# Side-chain replacements in a nanobody modelled against a MalT-like TPR protein

The target was the MalT-like TPR region domain-containing protein from *Ktedonospora formicarum*, possibly a single domain of it.

Target sequence: MARRIGHSQRISALLANLGASEMELGRYVQAETYFQEGLTVARCIGHREWQSILLLNLGETSIAQNHISQAETYLHNALSLSREIGRPQIIAKVLYDYGNVQLKKGEIHEAHITFDEMLMNIPGGDKELRLLVYYGQARVAALRGDVHKAVALGEQCAKGLENMGHGSAQEVRIWLERLLLNAQ

Starting nanobody, numbered sequentially along the chain: QVQLVESGGGSAQPGGSLRLSCAVSGSISNISAMGWFRQAPGKQRELVARIYVRYMITNYADSVKGRFTISRDNGWNTVYLQSNSLKPEDSAVYYCNVVVRKRGSIEEYDYWGQGTQVTVSS

Structure prediction before any mutation:
């Protein structure tokens, strides 16, 4: 029993690592396959934290493929499971992606609520998640016409992400540049 | 420049614990992974633990699963290795590693610490 569970956990971890590598290479279809296989193994052994992480990864893979309905399904399931097991950092990461999907769908009010809940779940001192929620709030503010708030939050986020070497910093800088040009 | 500074090494008894820390300083963009490797005398450097930053996925060498835990400071500047139930075969120099991937490229760049010695008495 214990040895079989240990082998299955290793298999799930290897599949998750392969999926992560394919995501970094932009091979989203292959990443999805690896994450789905890992999720199947995690379900078989009842490892709920691994299930929530793999569902989150599948949600992100779906967003990268612009498969919005699929992303919502994975993120909903990830959110439900992470709430059941009480893992605030996972909840916050899922809510970030969920809010991004809502913004893509034009659901501005819903995204505002989602990012507010994200903020409430960020563990104390988690600078990455706090900067990401600022970016979510900046985009909501921009869509509501509050350009000054959007720029203030966006600049704070971009600078913080740059100081951390975070891969999303360039995305936020590009978004800010377009916002400022359009606010002409 | 980028510097990785390990700490927390030292001597332990079998069954003991050590907590290794790696502080990252300098300007690094697009960090994709952080981790720990080790090298015993006469052996090649081997992966001990890695965390993929964006995807919250961890990978452990089989020899340390269930005994070692990798984690990160909420501030992103420090990665830890909690090393429990230590064995003499865990004796090695432990190196911190940060992997950076250029956006839109398959190229990876590794940054390495200078290492910290872990010695578990027999």
């Amino acid at each position: 029993m214990a040895r079989r569970i240990g082998h299955s956990q290793r298999i799930s971890a290897l599949l998750a690592n392969l999926g992560a590598s394919e995501m970094e290479l932009g091979r989203y279809v292959q990443a999805e396959t690896y994450f789905q296989e890992g999720l199947t193994v995690a379900r078989c052994i009842g490892h709920r934290e691994w299930q929530s992480i793999l569902l989150l990864n599948l949600g992100e893979t779906s967003i990268a493929q612009n498969h919005i309905s699929q992303a919502e399904t994975y993120l909903h399931n990830a959110l439900s499971l992470s709430r059941e097991i009480g893992r605030p950092q996972i909840i916050a990461k899922v809510l970030y992606d969920y809010g991004n999907v809502q913004l893509k769908k034009g659901e501005i009010h819903e995204a505002h609520i989602t990012f507010d809940e994200m903020l409430m779940n960020i563990p104390g001192g988690d600078k990455e998640l706090r900067l990401l929620v600022y970016y979510g709030q900046a985009r909501v503010a921009a869509l509501r016409g509050d350009v000054h708030k959007a720029v203030a939050l966006g600049e704070q986020c971009a600078k913080g992400l740059e100081n951390m070497g975070h891969g999303s910093a360039q995305e936020v800088r590009i978004w800010l540049e377009r916002l400022l040009l359009n606010a002409q | 420049q980028v510097q990785l500074v390990e700490s927390g090494g030292g001597s332990a008894q079998p069954g003991g614990s050590l907590r290794l820390s790696c502080a990252v300083s300098g300007s690094i963009s697009n960090i994709s992974a952080m981790g720990w490797f080790r090298q015993a005398p006469g052996k090649q450097r081997e992966l001990v633990a890695r965390i993929y930053v964006r995807y919250m996925i961890t990978n452990y060498a089989d020899s340390v699963k269930g005994r070692f835990t990798i984690s990160r400071d909420n501030g992103w500047n420090t990665v830890y290795l909690q090393s429990n139930s230590l064995k003499p075969e865990d004796s090695a120099v432990y190196y911190c590693n940060v992997v950076v991937r250029k956006r839109g490229s398959i190229e990876e760049y590794d940054y390495w610490g200078q290492g910290t010695q872990v010695t578990v008495s027999s």

All structures and the effect of every replacement were inferred from computer predictions, and none was measured.

## CDR2 and the neighbouring CDR1

The first variant carried p.Met56Phe, at a CDR2 position where methionine lay against the target's Lys93. It came out ahead in the prediction and became the template. Phenylalanine kept that contact and also reached the target's Leu56 and Gln89, probably because a broad ring covers more of the leucine and the aliphatic stems of its polar neighbours. Contacts shifted elsewhere too, with the binder's Arg54 and Gly104 engaging the target's Glu24.

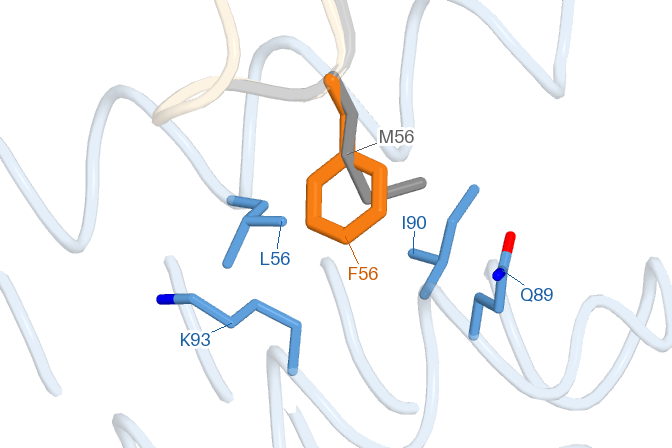
The p.Met56Phe site, with the old side chain gray, the new one orange and target residues Leu56, Gln89, Ile90 and Lys93 blue. Only one of the repeated predictions is pictured each time, with dashes for its possible hydrogen bonds; only those that persist from model to model count as bonds in the text.

In CDR1, p.Ile31His replaced an isoleucine that only grazed the target's Gly165. This variant fell behind the template and was dropped. It could not be placed reliably on the target. So light a contact hardly explains that, although isoleucine may have helped to shape the loop.

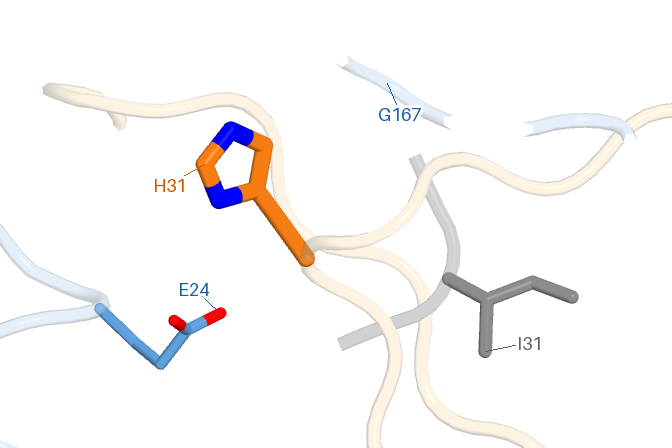
The p.Ile31His variant overlaid on the template's pose, near target Glu24 and Gly167.

The replacement p.Tyr52Trp enlarged a CDR2 ring that rested on the target's Asn17 and Ala20. The prediction put it far ahead, and it was carried forward. Tryptophan hydrogen-bonded to Asn17 and spread across Ala20, Ser21 and Glu24, while the binder's Arg103 gained contacts with the target's Met23, Glu24 and Glu60. Small residues such as alanine and serine leave a shallow patch on a helix, which likely suited a wide indole with its own hydrogen-bond donor.

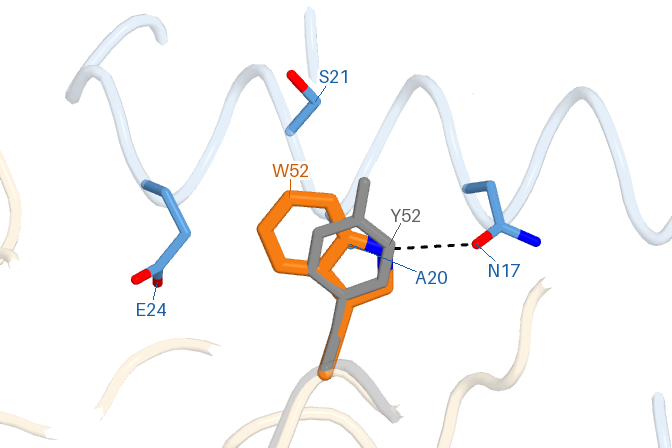
The p.Tyr52Trp replacement against target Asn17, Ala20, Ser21 and Glu24.

Next, p.Asn30Asp put a charge on a CDR1 residue whose backbone was hydrogen-bonded to that of the target's Gly165. The variant came out level with the template, which was retained. The bond survived, as one might expect of a main-chain interaction. The salt bridge from the binder's Arg103 to the target's Glu60 disappeared at no apparent cost.

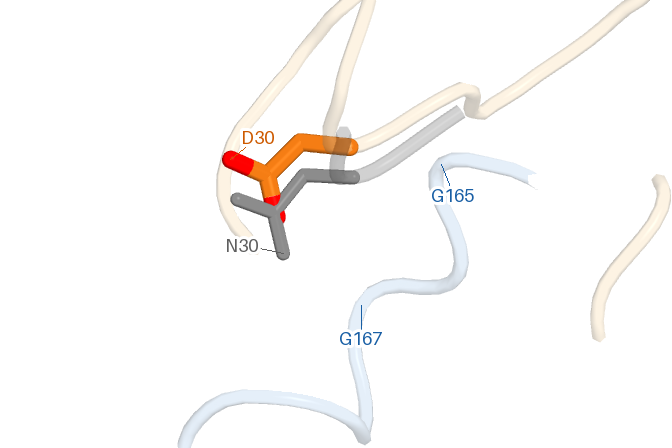
The p.Asn30Asp replacement beside target Gly165 and Gly167.

Back in CDR2, p.Ile57Tyr changed a side chain nestled among the target's Ala16, Asn17, Phe35 and Trp50. It landed far behind in the prediction and was discarded. No dependable pose emerged. A long, rigid phenol was plausibly too much for a largely hydrophobic recess that had accommodated a compact aliphatic group.

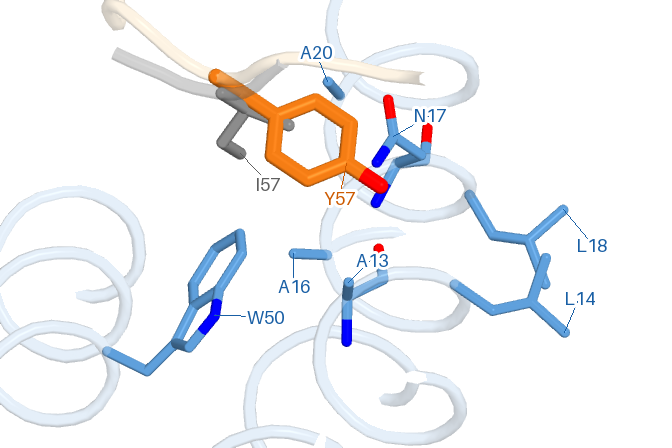
The p.Ile57Tyr variant overlaid on the template's pose, among target residues including Ala16, Asn17, Ala20 and Trp50.

With p.Tyr55Asn, the binder gave up a ring that lay across the target's Ala20, Met23, Glu24 and Asn57. That tyrosine also hydrogen-bonded to Glu24 and, through its backbone, to Asn57. The variant trailed the template by a wide margin and was set aside. Its position on the target was uncertain, presumably because a short amide could offer neither the ring's packing surface nor its reach.

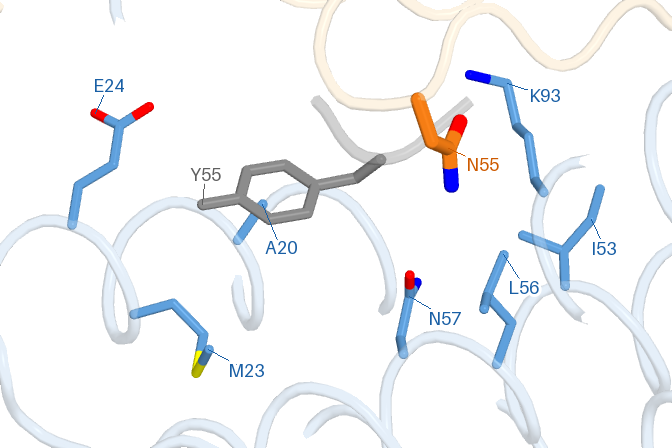
The p.Tyr55Asn site with target residues including Ala20, Met23, Glu24 and Asn57.

The CDR1 replacement p.Ser32Tyr affected a small residue hydrogen-bonded to the target's Glu24. This one came out far behind, leaving the template unchanged. Tyrosine leaned on Glu24 without making the hydrogen bond, and the binder's Trp52 and Arg54 stopped packing against that glutamate. The ring seems to have crowded a spot that several binder residues shared.

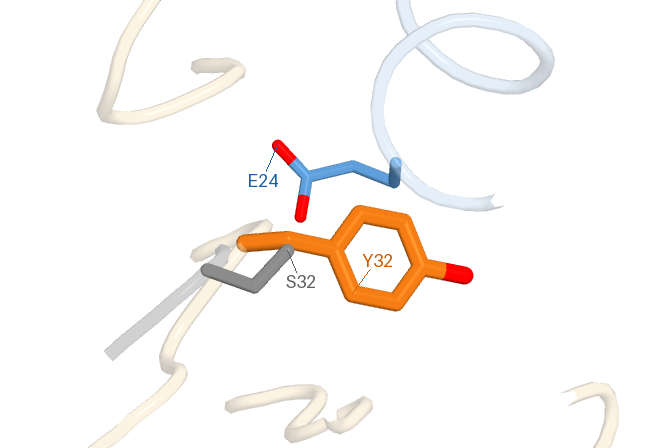
The p.Ser32Tyr replacement next to target Glu24.

## The centre and margins of the binding face

In CDR3, p.Val99Asn altered a residue that had no consistent contact with the target. The variant moved ahead in the prediction and became the template. Asparagine made no lasting contact either, and the binder's Arg103 lost its salt bridge to the target's Glu60. The contacts did not explain the gain, though an effect on loop conformation was conceivable.

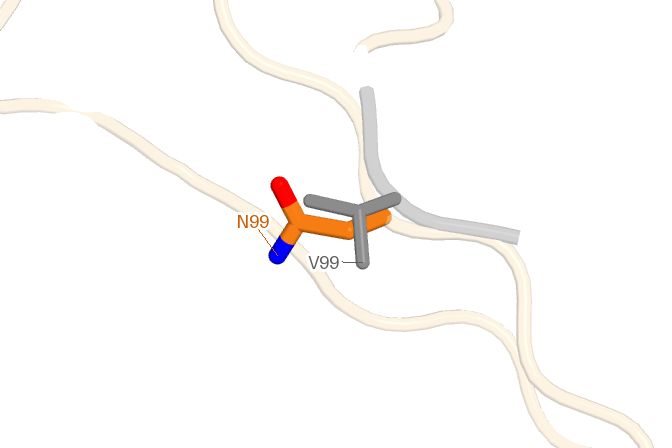
The p.Val99Asn site, with no target residue near enough to be drawn.

The reversion p.Trp52Tyr removed the indole that bonded to the target's Asn17 and covered Ala20, Ser21 and Glu24. It came out behind, so tryptophan stayed. Tyrosine still touched Ala20 and Glu24 but lacked the Ser21 contact and the hydrogen bond, consistent with the indole fitting this helix better. The binder's framework residues Asn74 and Trp76 also lost some packing.

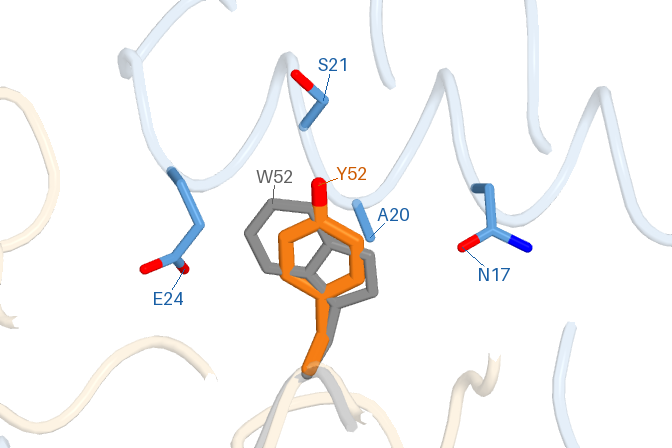
The p.Trp52Tyr replacement facing target Asn17, Ala20, Ser21 and Glu24.

At the CDR1 margin, p.Ser29Gln lengthened a residue that just brushed the target's Gly165. The prediction hardly separated the variant from the template, and serine was kept. Glutamine reached the backbone of the target's Glu162 with a hydrogen bond, and the binder's Asp62 formed a salt bridge with the target's Arg10. Such peripheral polar contacts may do little more than replace interactions with water.

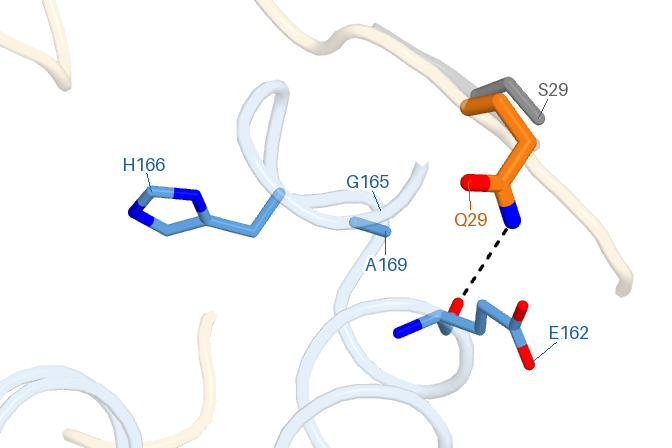
The p.Ser29Gln replacement near target Glu162, Gly165, His166 and Ala169.

The replacement p.Val53Ser put a smaller, polar group at a CDR2 position with no persistent target contact. This variant came out ahead and took over as the template. Serine only skimmed the target's Glu128, while the binder's Arg72 and Trp76 lost contacts with that residue and its Arg54 lost a salt bridge to the target's Glu24. These changes offered no clear explanation, though serine might have let the loop settle differently.

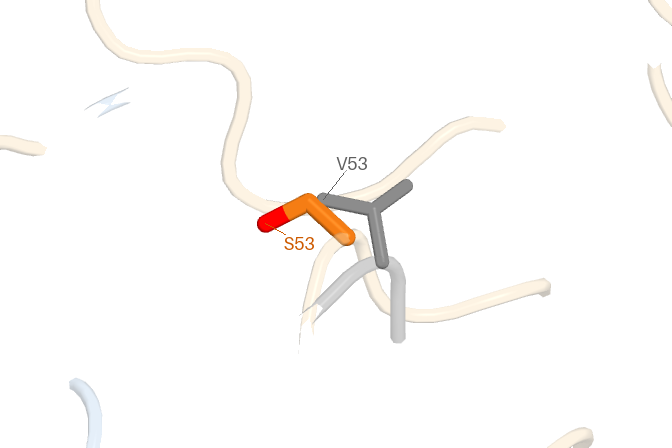
The p.Val53Ser site, where no target residue lies close enough to be shown.

## CDR3 and CDR1 on the target's helix and loop

In CDR3, p.Arg101Gln shortened and neutralized a side chain that lay along the target's Glu24 and Leu25. The prediction left it far behind, and arginine was retained. The nanobody adopted a different pose, with glutamine touching the target's Leu14 and hydrogen-bonding to that residue's backbone and to Asn17. Arginine's long stem and its positive charge near Glu24 may both have helped hold the earlier arrangement.

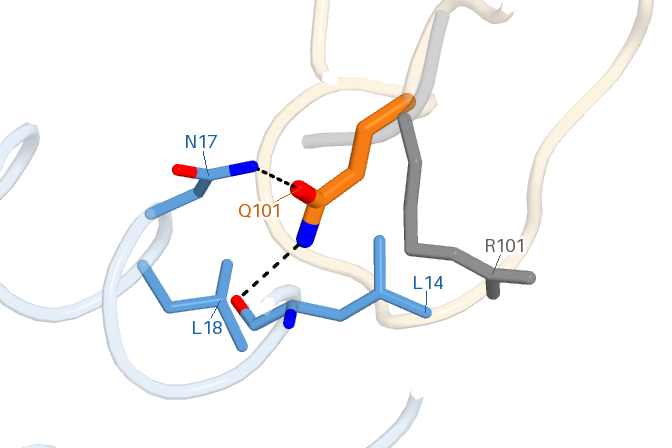
The p.Arg101Gln site with the template overlaid on the variant's pose, beside target Leu14, Asn17 and Leu18.

The replacement p.Ile31Leu moved a branch point in a CDR1 residue that by now rested on the target's Gly165 and shared a backbone hydrogen bond with it. It fell behind in the prediction and was not kept. Leucine scarcely met Gly165. The binder's Trp76 also lost the target's Met164 and His166, and its Lys102 lost a bond to the target's Gln170. Since histidine had also fared worse, isoleucine's β-branched shape probably mattered more than hydrophobicity alone.

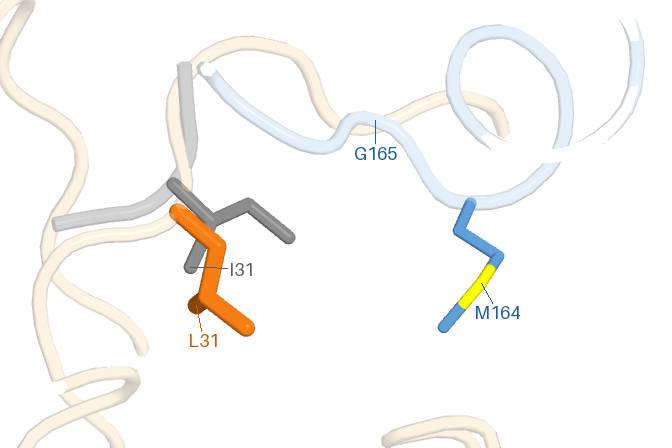
The p.Ile31Leu replacement beside target Met164 and Gly165.

## CDR2 along the helical face

The reversion p.Trp52Tyr was then made in the template carrying Ser53, where the indole still bonded to the target's Asn17 and packed against Ala20, Ser21 and Glu24. This time the variant came out far behind, and tryptophan again stayed. The model found no trustworthy pose. Every comparison at this position had favored tryptophan, although the size of the penalty apparently depended on the surrounding sequence.

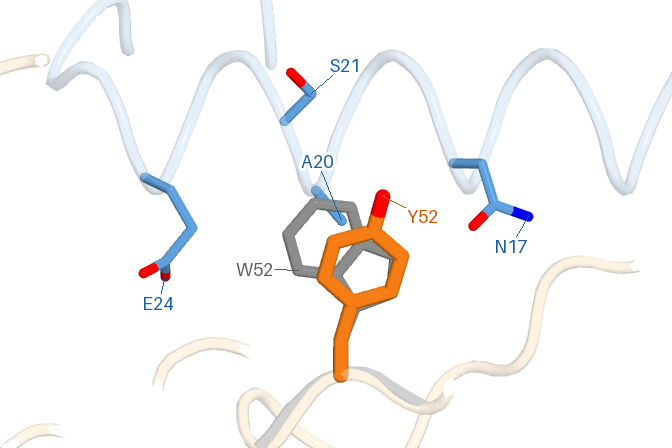
The p.Trp52Tyr variant overlaid on the template's pose, with target Asn17, Ala20, Ser21 and Glu24.

A hydroxyl was added by p.Phe56Tyr to the binder ring that sat against the target's Ile53, Leu56, Gln89 and Lys93. The variant came out neither ahead nor behind, so phenylalanine remained. Tyrosine preserved those contacts and also touched the target's Ile90. The aromatic ring appeared to be what counted, with the hydroxyl merely tolerated.

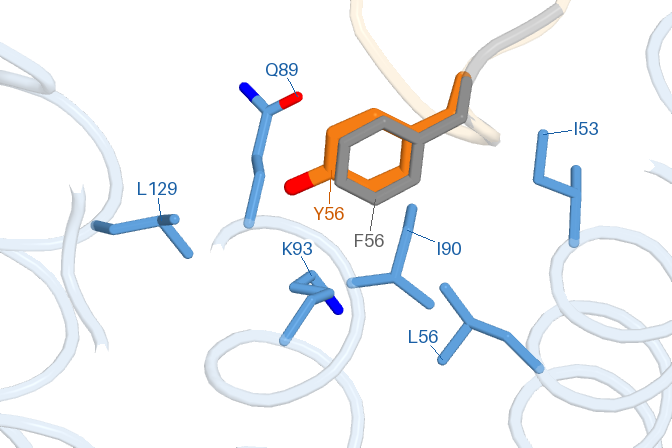
The p.Phe56Tyr replacement among target residues including Ile53, Leu56, Gln89, Ile90 and Lys93.

Next door, p.Ile57Leu exchanged isomers at a binder position touching the target's Ala16, Asn17 and Trp50. It ran about even with the template in the prediction and was not adopted. Leucine held on to Ala16 and Trp50 but not Asn17. Set beside the tyrosine result, this suggested that the recess was more sensitive to size than to branching.

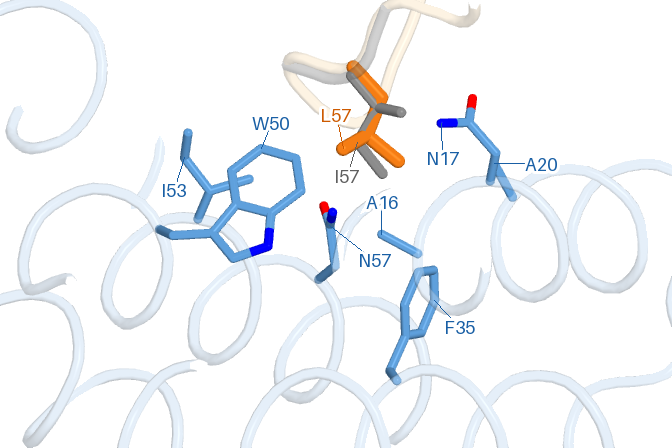
The p.Ile57Leu replacement with target residues including Ala16, Asn17, Phe35 and Trp50.

The replacement p.Arg54Asn removed the CDR2 charge that formed a salt bridge with the target's Glu60. The variant came out far behind in the prediction, and the template stood. No pose could be assigned with confidence. Asparagine is neutral and much shorter, so loss of the salt bridge was the likely cause, though charge and reach were not tested separately.

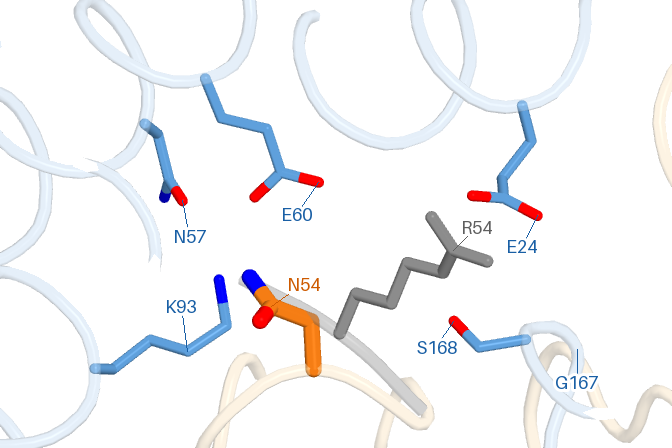
The p.Arg54Asn variant overlaid on the template's pose, near target residues including Glu24, Asn57, Glu60 and Lys93.

## The assembled interface

The best design combined p.Tyr52Trp, p.Val53Ser, p.Met56Phe and p.Val99Asn. It came out far ahead of the starting nanobody in the prediction, with a confidently modelled interface.

Final sequence: QVQLVESGGGSAQPGGSLRLSCAVSGSISNISAMGWFRQAPGKQRELVARIWSRYFITNYADSVKGRFTISRDNGWNTVYLQSNSLKPEDSAVYYCNVNVRKRGSIEEYDYWGQGTQVTVSS

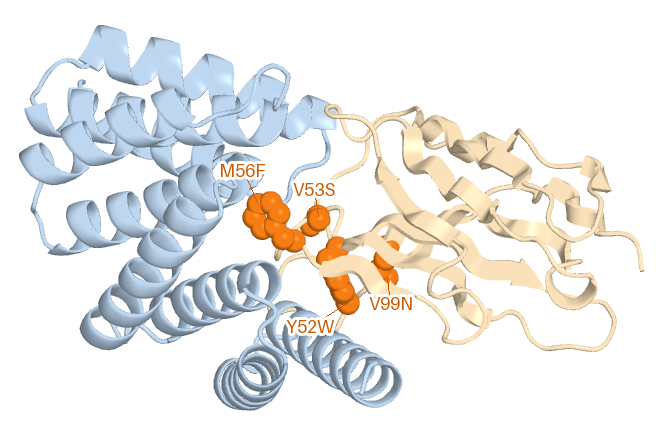
The whole final complex, with the target pale blue, the binder pale orange and the side chains that differ from the start as orange spheres.

On this target, the predictions favored an aromatic CDR2 laid across the helices. Binder position 52 did best with tryptophan over the target's Asn17, Ala20 and Ser21, and position 55 with tyrosine against Ala20, Met23, Glu24 and Asn57. Position 56 suited phenylalanine or tyrosine near the target's Leu56 and Lys93, whereas position 57 called for isoleucine or leucine beside Ala16 and Trp50.

Around that core, the predictions favored long, positive side chains near the acidic residues, with the binder's Arg54 paired to the target's Glu60 and its Arg101 lying along Glu24 and Leu25. They also preferred a small hydrogen-bonding serine at binder position 32, facing Glu24, and isoleucine at 31, against the target's Gly165 loop. Ser53 and Asn99 helped in the binder for reasons the contacts left open, while the polar replacements at 29 and 30 made little difference.

The changes to avoid, according to the predictions, were bulky rings at binder positions 32 and 57, smaller side chains at 52 and 55, histidine or leucine at 31, and neutral amides in place of Arg54 or Arg101.